Student: The target is a pentapeptide repeat-containing protein from Alphaproteobacteria.

Target sequence: MATGGKSGEPAILDGEDLRPIAGLAGAFLTAVSARRACLAGVDLGRAALQGAILEGADLRGASLRKADLRGANLAGANLGQADLREALLGPLTLKGDREKPMRLDRASLRFADLRDTALEGIDLDEADLHGARRDAPVSLAPETPPVDATEPDDSFEVDS

Starting binder: MKKTAKELLKELIDKLENKGEDVTAEELEEAAEAQYEEIGISKPPEYDDSKKGKAAAYIISAKKIMENPDKLSPRIALKLLKAALSFIEQ

Predicted structure:
């Protein structure tokens, strides 16, 4: 059966393995459908992804620096270790006082880097943020490595 | 007379799908410019979920992918061009 235009709503990149593709940085992919696409490790820096449908996509370790994700649907997506620094996040303003919300329900942002992003208007309570880096804290926390990376356990203290 | 974006897209899709030939970023830019001209703009619009605006965006994305192609780049570009054509034909 030829791939006919059924209903006219293409699943353009759904399910695609895009890991080998160079050239997605800066790409203009607004409203593209890429559900469950594999984008792990892909450079999407500065990509225009407003309104993109990335439900269930694998974005582990992807670079999304300065990408525009306003209004994107990332429900269920895996953004573990992704670099989202300076990304534009949050709702997309539409005509007529309407907004398209960014969706992150069930997304994983474990260990993702969210520094230098504006997070207003984003419901992060439904996403897994374990280990994620968020906007820089107040500067009372100098960047010394207080962790003594060897501190396996503060509960026993001691030092090592 | 100038080829329309629709005609250019059909030619580029045929090259990729049926002739096994690559398309160049220049050819893709020509198609994007034709689409811009047909919808009366001079550059990619901000978010525009109209079919004609999405067609322009997808042609530009295909151009971007083909500026530094990988062995899979033509396949992905083909999908974007087919979507753009579908939007124009509506």
């Amino acid at each position: 059966m030829a791939t006919g235009g059924k209903s006219g709503e293409p699943a353009i990149l759904d399910g695609e393995d895009l890991r080998p593709i160079a050239g997605l940085a800066g790409a203009f992919l607004t409203a593209v459908s890429a559900r469950r696409a594999c984008l792990a490790g892909v450079d999407l820096g500065r990509a225009a992804l407003q309104g993109a449908i990335l439900e269930g996509a694998d974005l582990r370790g992807a670079s999304l620096r300065k990408a525009d994700l306003r209004g994107a649907n990332l429900a269920g997506a895996n953004l573990g270790q992704a670099d989202l620094r300076e990304a534009l996040l949050g709702p997309l303003t539409l005509k007529g006082d309407r907004e398209k919300p960014m969706r992150l329900d069930r997304a994983s942002l474990r260990f993702a880097d969210l520094r230098d992003t504006a997070l207003e208007g984003i419901d992060l309570d439904e996403a897994d943020l374990h280990g994620a880096r968020r906007d820089a804290p107040v500067s009372l926390a100098p960047e010394t490595p207080p962790v003594d990376a060897t501190e396996p356990d503060d509960s026993f203290e001691v030092d090592s | 007379m100038k080829k329309t974006a629709k005609e250019l897209l059909k030619e580029l899709i045929d090259k990729l799908e049926n002739k096994g030939e690559d398309v160049t970023a220049e050819e893709l830019e020509e198609a994007a410019e034709a689409q811009y001209e047909e919808i009366g703009i001079s550059k990619p619009p901000e978010y525009d979920d109209s079919k004609k605006g999405k067609a322009a965006a997808y042609i530009i994305s295909a151009k971007k992918i083909m500026e530094n192609p990988d062995k899979l780049s033509p396949r992905i570009a083909l999908k974007l061009l087919k979507a753009a054509l579908s939007f124009i034909e509506q």

Tutor: All the structures and binding effects we discuss are computed predictions, not measurements.

Student: The first trial is S61->A/S86->V. Binder S61 hydrogen-bonds to the backbone of target F28, while S86 has no steady contact. What happens?

Tutor: The pair is predicted to be harmful. A61 only grazes target F28 and L29, and V86 finds no partner. Losing the serine hydroxyl may be the cost, though neither change is tried alone.

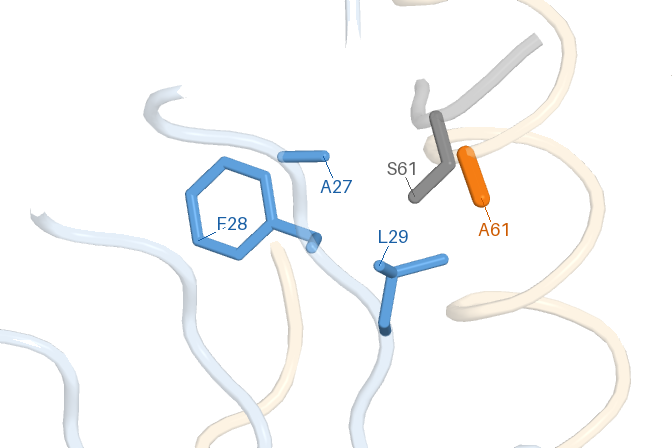
S61->A near target A27, F28 and L29, with the old side chain gray, the new one orange and target residues blue. Here and below, any dashes link polar atoms that lie close in one sampled model; the discussion ignores those that don't recur across predictions.

Student: What about D70->S, in a binder loop that rests against target P20?

Tutor: This is expected to be a stronger binder, and it becomes the running best. S70 keeps that contact and adds a hydrogen bond to the P20 backbone. A small, neutral polar group probably suits this spot better than a charge.

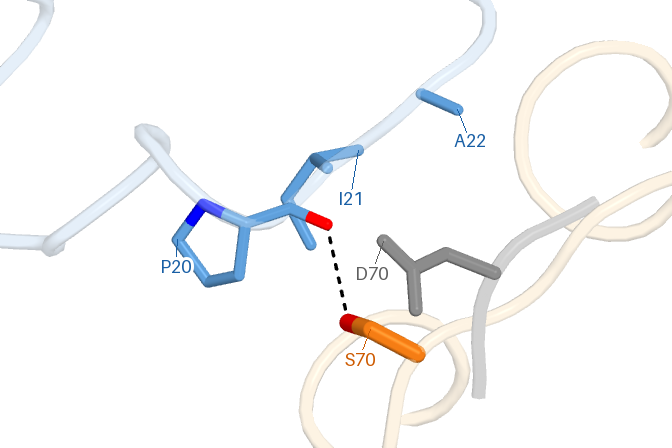
D70->S beside target P20, I21 and A22.

Student: And S70->Y, replacing the serine that bonds to target P20?

Tutor: That is predicted to be very harmful. Y70 barely reaches target P20 and A22, and the bond disappears. Tyrosine has a hydroxyl too, but its long ring likely holds it too far out.

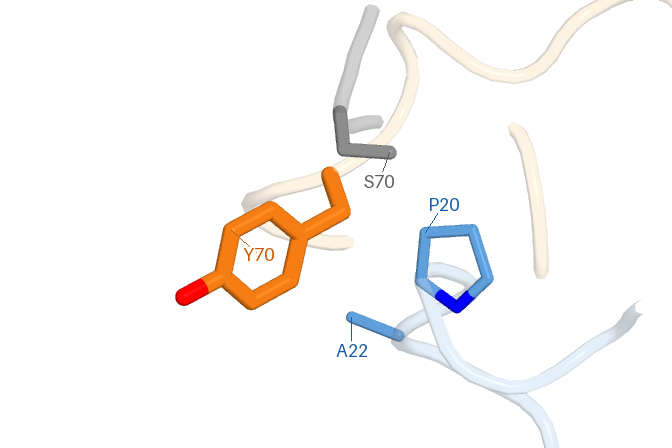
S70->Y near target P20 and A22, with the old binder laid onto the new pose.

Student: Next is D48->Q/A57->G/F87->L/Q90->N. Binder D48 has no steady contact, A57 meets target F28, F87 covers target G8 to P10, and Q90 touches target S7 and G8, bonding to the S7 backbone.

Tutor: Together they are predicted to be helpful, so all four enter the running best. Q48 still lacks a partner, G57 grazes target F28, and L87 and N90 retain only G8, the latter faintly. Binder R75 gains contact with target E16, but the mostly thinner contacts do not explain the gain.

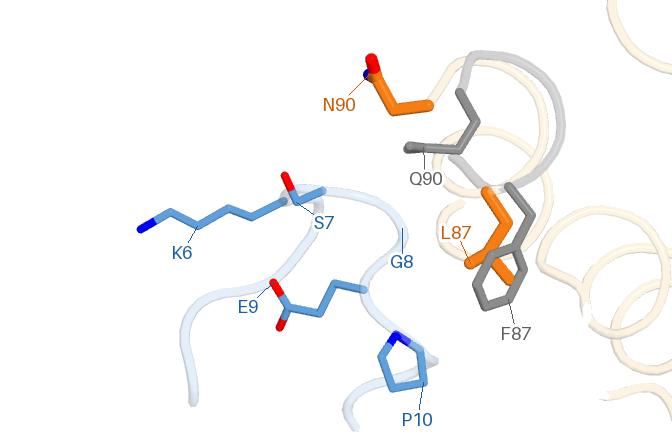
F87->L/Q90->N along target K6 to P10.

Student: How does E46->D/Y47->I/D49->L/S73->Q fare? Binder Y47 lies against target T30 and Q50, and D49 against K95, while E46 and S73 brush target F28 and I21, respectively.

Tutor: Expect a much weaker binder. I47 hardly touches target Q50, D46 loses contact, L49 moves to target L92, and Q73 stays marginal. Isoleucine may lack the reach of the tyrosine ring, but the four changes cannot be separated.

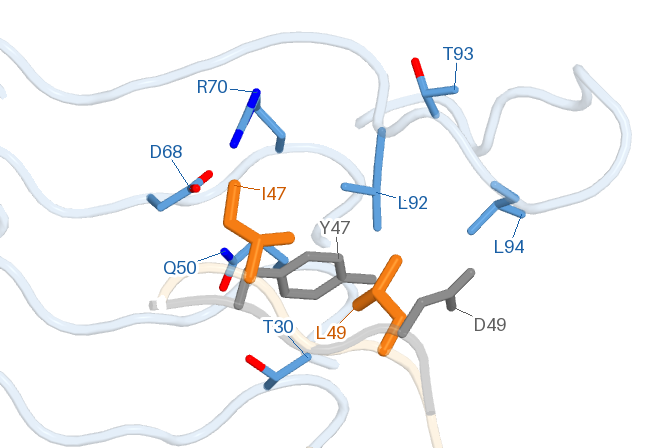
Y47->I/D49->L near target T30, Q50 and L92.

Student: Now E33->D/G57->A/S70->D/N90->Q. Binder S70 bonds to target P20, G57 and N90 skim target F28 and G8, and E33 has no steady contact.

Tutor: The set is predicted to be very harmful. The binder shifts, D70 meets target I21 without the P20 bond, and binder Y58 leaves target P10, A11 and L29. The other new residues touch little or nothing. This fits the earlier preference for serine at 70, without proving it the cause.

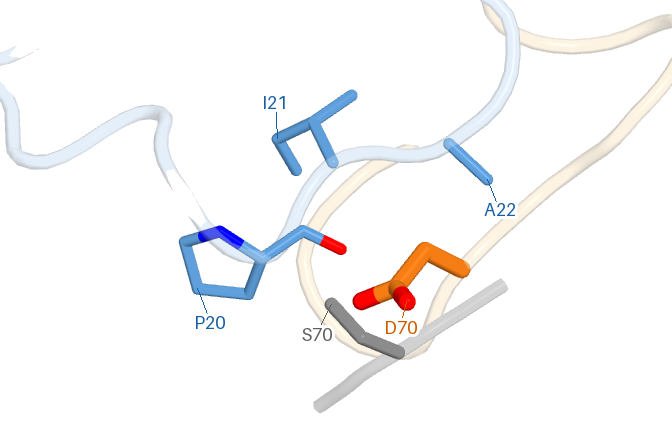
S70->D beside target P20, I21 and A22.

Student: What of I60->M/S61->Y in the binder's third helix? I60 sits against target F28, and S61 touches target A27 and bonds to the F28 backbone.

Tutor: The result is expected to be a far weaker binder. Y61 reaches target L24, A27 and L29 but drops the bond, and M60 barely meets F28. Both alanine and tyrosine at 61 lose that bond, suggesting that it matters, although each comes with another change.

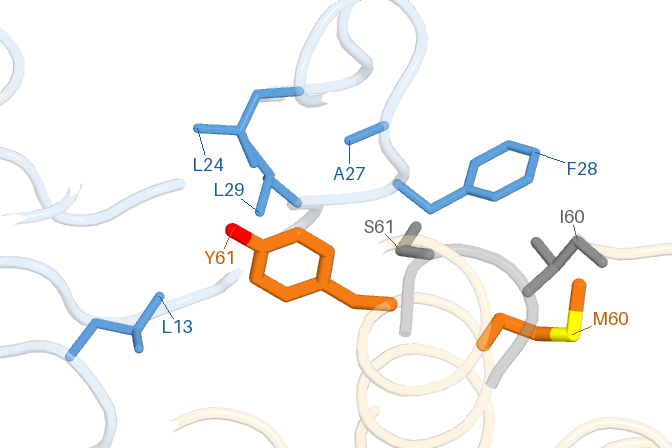
I60->M/S61->Y near target L24, A27, F28 and L29.

Student: And L72->K, where the binder's leucine leans on target P20?

Tutor: It is predicted to be harmless, with no clear gain, so the running best keeps leucine. K72 still touches P20, presumably through its hydrocarbon stem, and bonds to the backbone of target D17. Binder R75 loses contact with target E16, which may offset that.

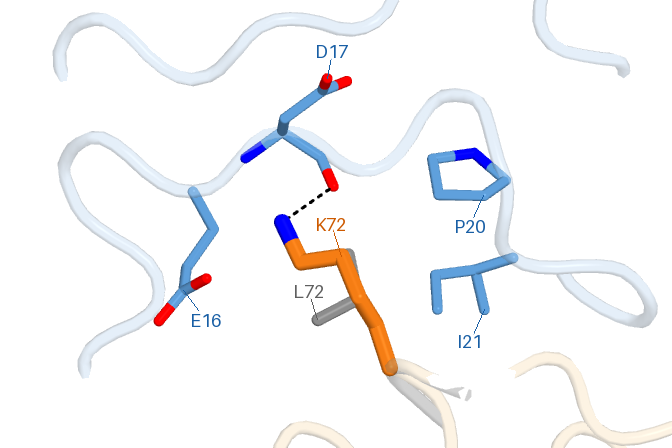
L72->K near target E16, D17 and P20.

Student: Then R75->S/I76->L in the fourth helix. Binder R75 forms a salt bridge with target E16, and I76 nestles among target L13, E16, L18 and I21.

Tutor: The prediction is that these are very harmful. S75 has no steady contact, and L76 keeps the hydrophobic neighbors but loses E16. The missing charge pair is a plausible reason, though leucine's different branching could contribute.

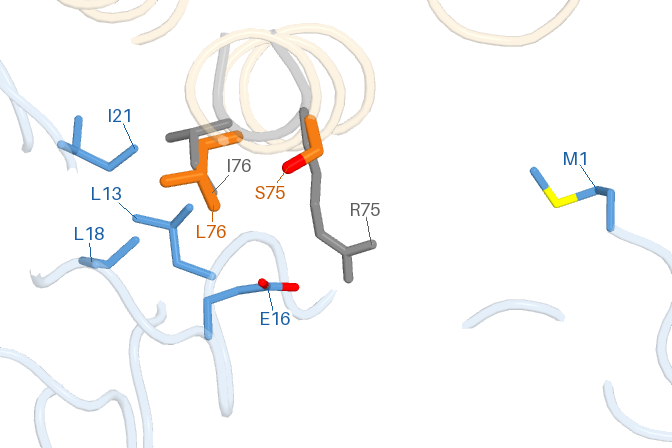
R75->S/I76->L near target L13, E16, L18 and I21.

Student: What does K64->V do? The binder's lysine touches target A27 and hydrogen-bonds to the backbone of A25.

Tutor: On its own it is predicted to be very harmful. V64 keeps A27 but loses the bond, and the binder shifts, pulling its Y58 off target P10, A11 and L29. Lysine's length and amino group probably help anchor this helix.

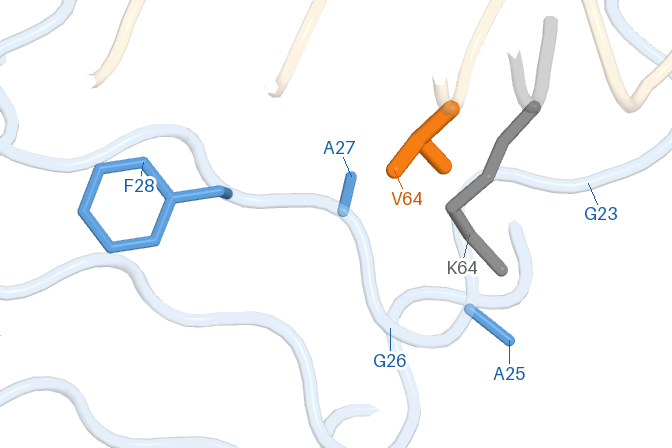
K64->V beside target A25, G26 and A27.

Student: Suppose it comes as P45->W/K64->V, with binder P45 just brushing target F28 and K64 again bonded to target A25?

Tutor: This too is expected to be a much weaker binder. W45 settles against target F28 and V64 against L24 and A27, but the A25 bond is gone, as is binder Y58's bond to target T30. Extra hydrophobic contact apparently cannot make up for the lysine.

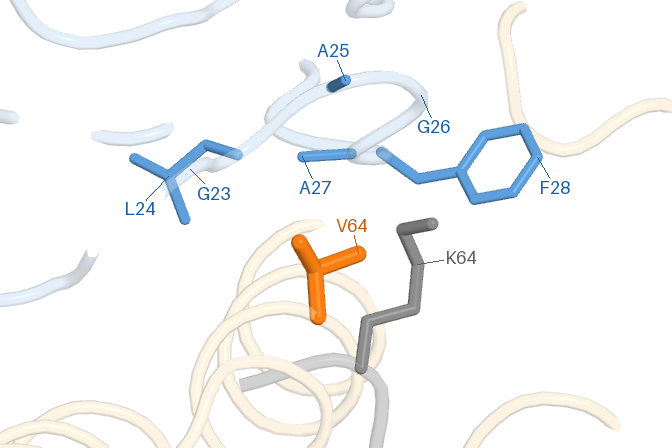
K64->V, from the variant with P45->W, near target L24, A25 and A27.

Student: How about P44->V/I60->V? In the running best, binder P44 has no steady contact and I60 touches target F28.

Tutor: These are predicted to be helpful, and both are carried forward. Each valine contacts target F28. Binder Q48 now meets F28 too and hydrogen-bonds to target T30, while the backbone of binder E46 bonds to target Q50. Replacing the rigid proline may let the loop settle closer, though the credit belongs to the pair.

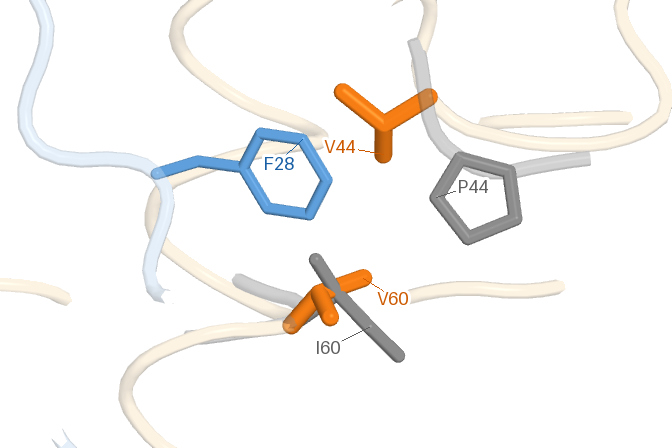
P44->V/I60->V around target F28.

Student: Next, K54->R/Y58->A. Binder K54 touches target T30 and A31. Y58 spans target P10, A11, L29 and V32, bonding to the backbones of A11 and T30.

Tutor: A far weaker binder is expected. R54 keeps only T30, and A58 merely grazes target F28. A methyl group can replace neither the ring nor its hydroxyl, which likely accounts for much of the loss, though arginine may share in it.

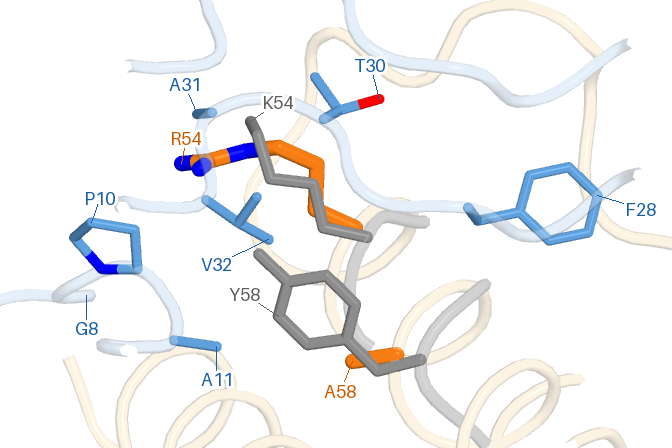
K54->R/Y58->A near target P10, A11, T30, A31 and V32.

Student: And K51->T/I76->V/L80->P/L87->V? Binder I76 contacts target E16, L18 and I21, L80 skims target A11 and L29, L87 meets target E9, and K51 has no steady partner.

Tutor: The combination is predicted to be very harmful. No reliable bound arrangement emerges, so the new contacts are unknown. Proline at 80 could disrupt the fourth helix, since it lacks the backbone amide hydrogen, but that is only an inference.

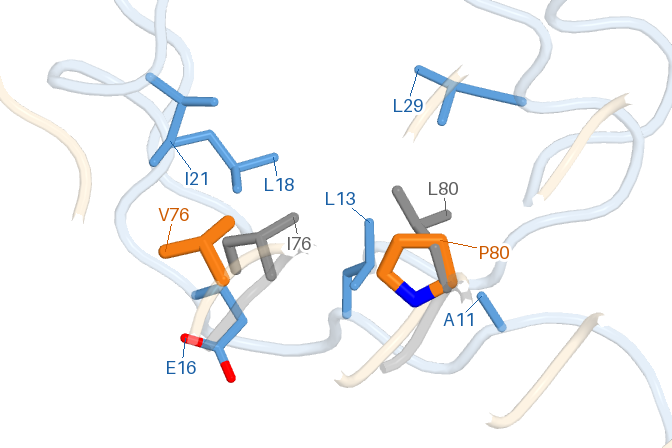
I76->V/L80->P near target A11, L18, I21 and L29, with the variant laid onto the earlier design's pose.

Student: What about Y47->Q/K51->Y/Y58->V/L87->D? Binder Y47 lies on target T30, Q50 and L92, Y58 bridges the target stretches around A11 and T30, L87 touches target E9, and K51 is free.

Tutor: Again the prediction is a much weaker binder. Q47 and V58 only brush target D68 and F28, respectively, and Y51 and D87 make no steady contact. Losing both interface tyrosines probably matters, though neither is isolated.

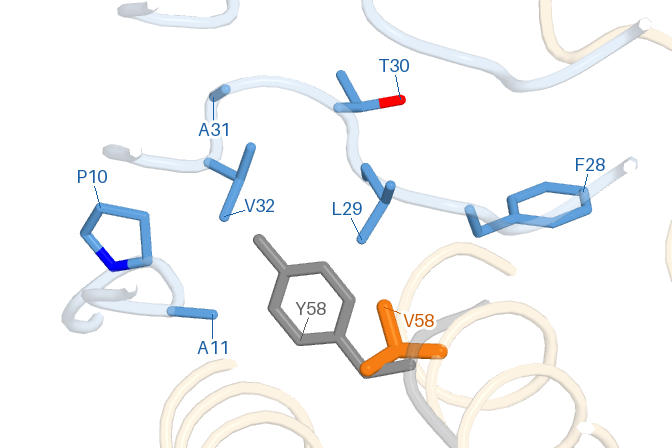
Y58->V near target P10, A11, L29, T30 and V32.

Student: Which design is best overall?

Tutor: The one carrying P44->V/D48->Q/A57->G/I60->V/D70->S/F87->L/Q90->N. It is expected to be a far stronger binder than the start, and its interface is modelled with confidence.

Final binder: MKKTAKELLKELIDKLENKGEDVTAEELEEAAEAQYEEIGISKVPEYQDSKKGKAAGYIVSAKKIMENPSKLSPRIALKLLKAALSLIEN

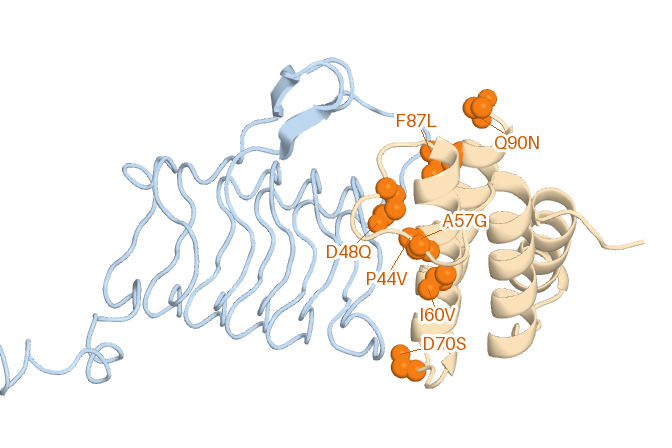
The final complex, with the target pale blue, the binder pale orange and side chains that differ from the start as orange spheres.

Student: So what does this target want from a binder?

Tutor: The predictions favor hydrogen bonds to its exposed loop backbone, flanked by hydrophobic contact. Single changes give the clearest evidence: a small serine at binder 70 for target P20, and a long lysine at 64 for target A25. Binder 72 accepts leucine or lysine.

Grouped changes also favor tyrosine at binder 58 between target A11 and T30, tyrosine at 47 against T30, Q50 and L92, and serine at 61 for the F28 backbone. Compact valines at binder 44 and 60 suit the F28 ring, with glutamine at 48 bonding to T30. Positive residues at binder 75 and 79 pair with target E16, while isoleucine at 76 covers L18 and I21.

The predictions argue against bulk or negative charge at binder 70, trading backbone bonds for hydrophobic contact at 61 or 64, shrinking either interface tyrosine and, more tentatively, putting proline inside the fourth helix.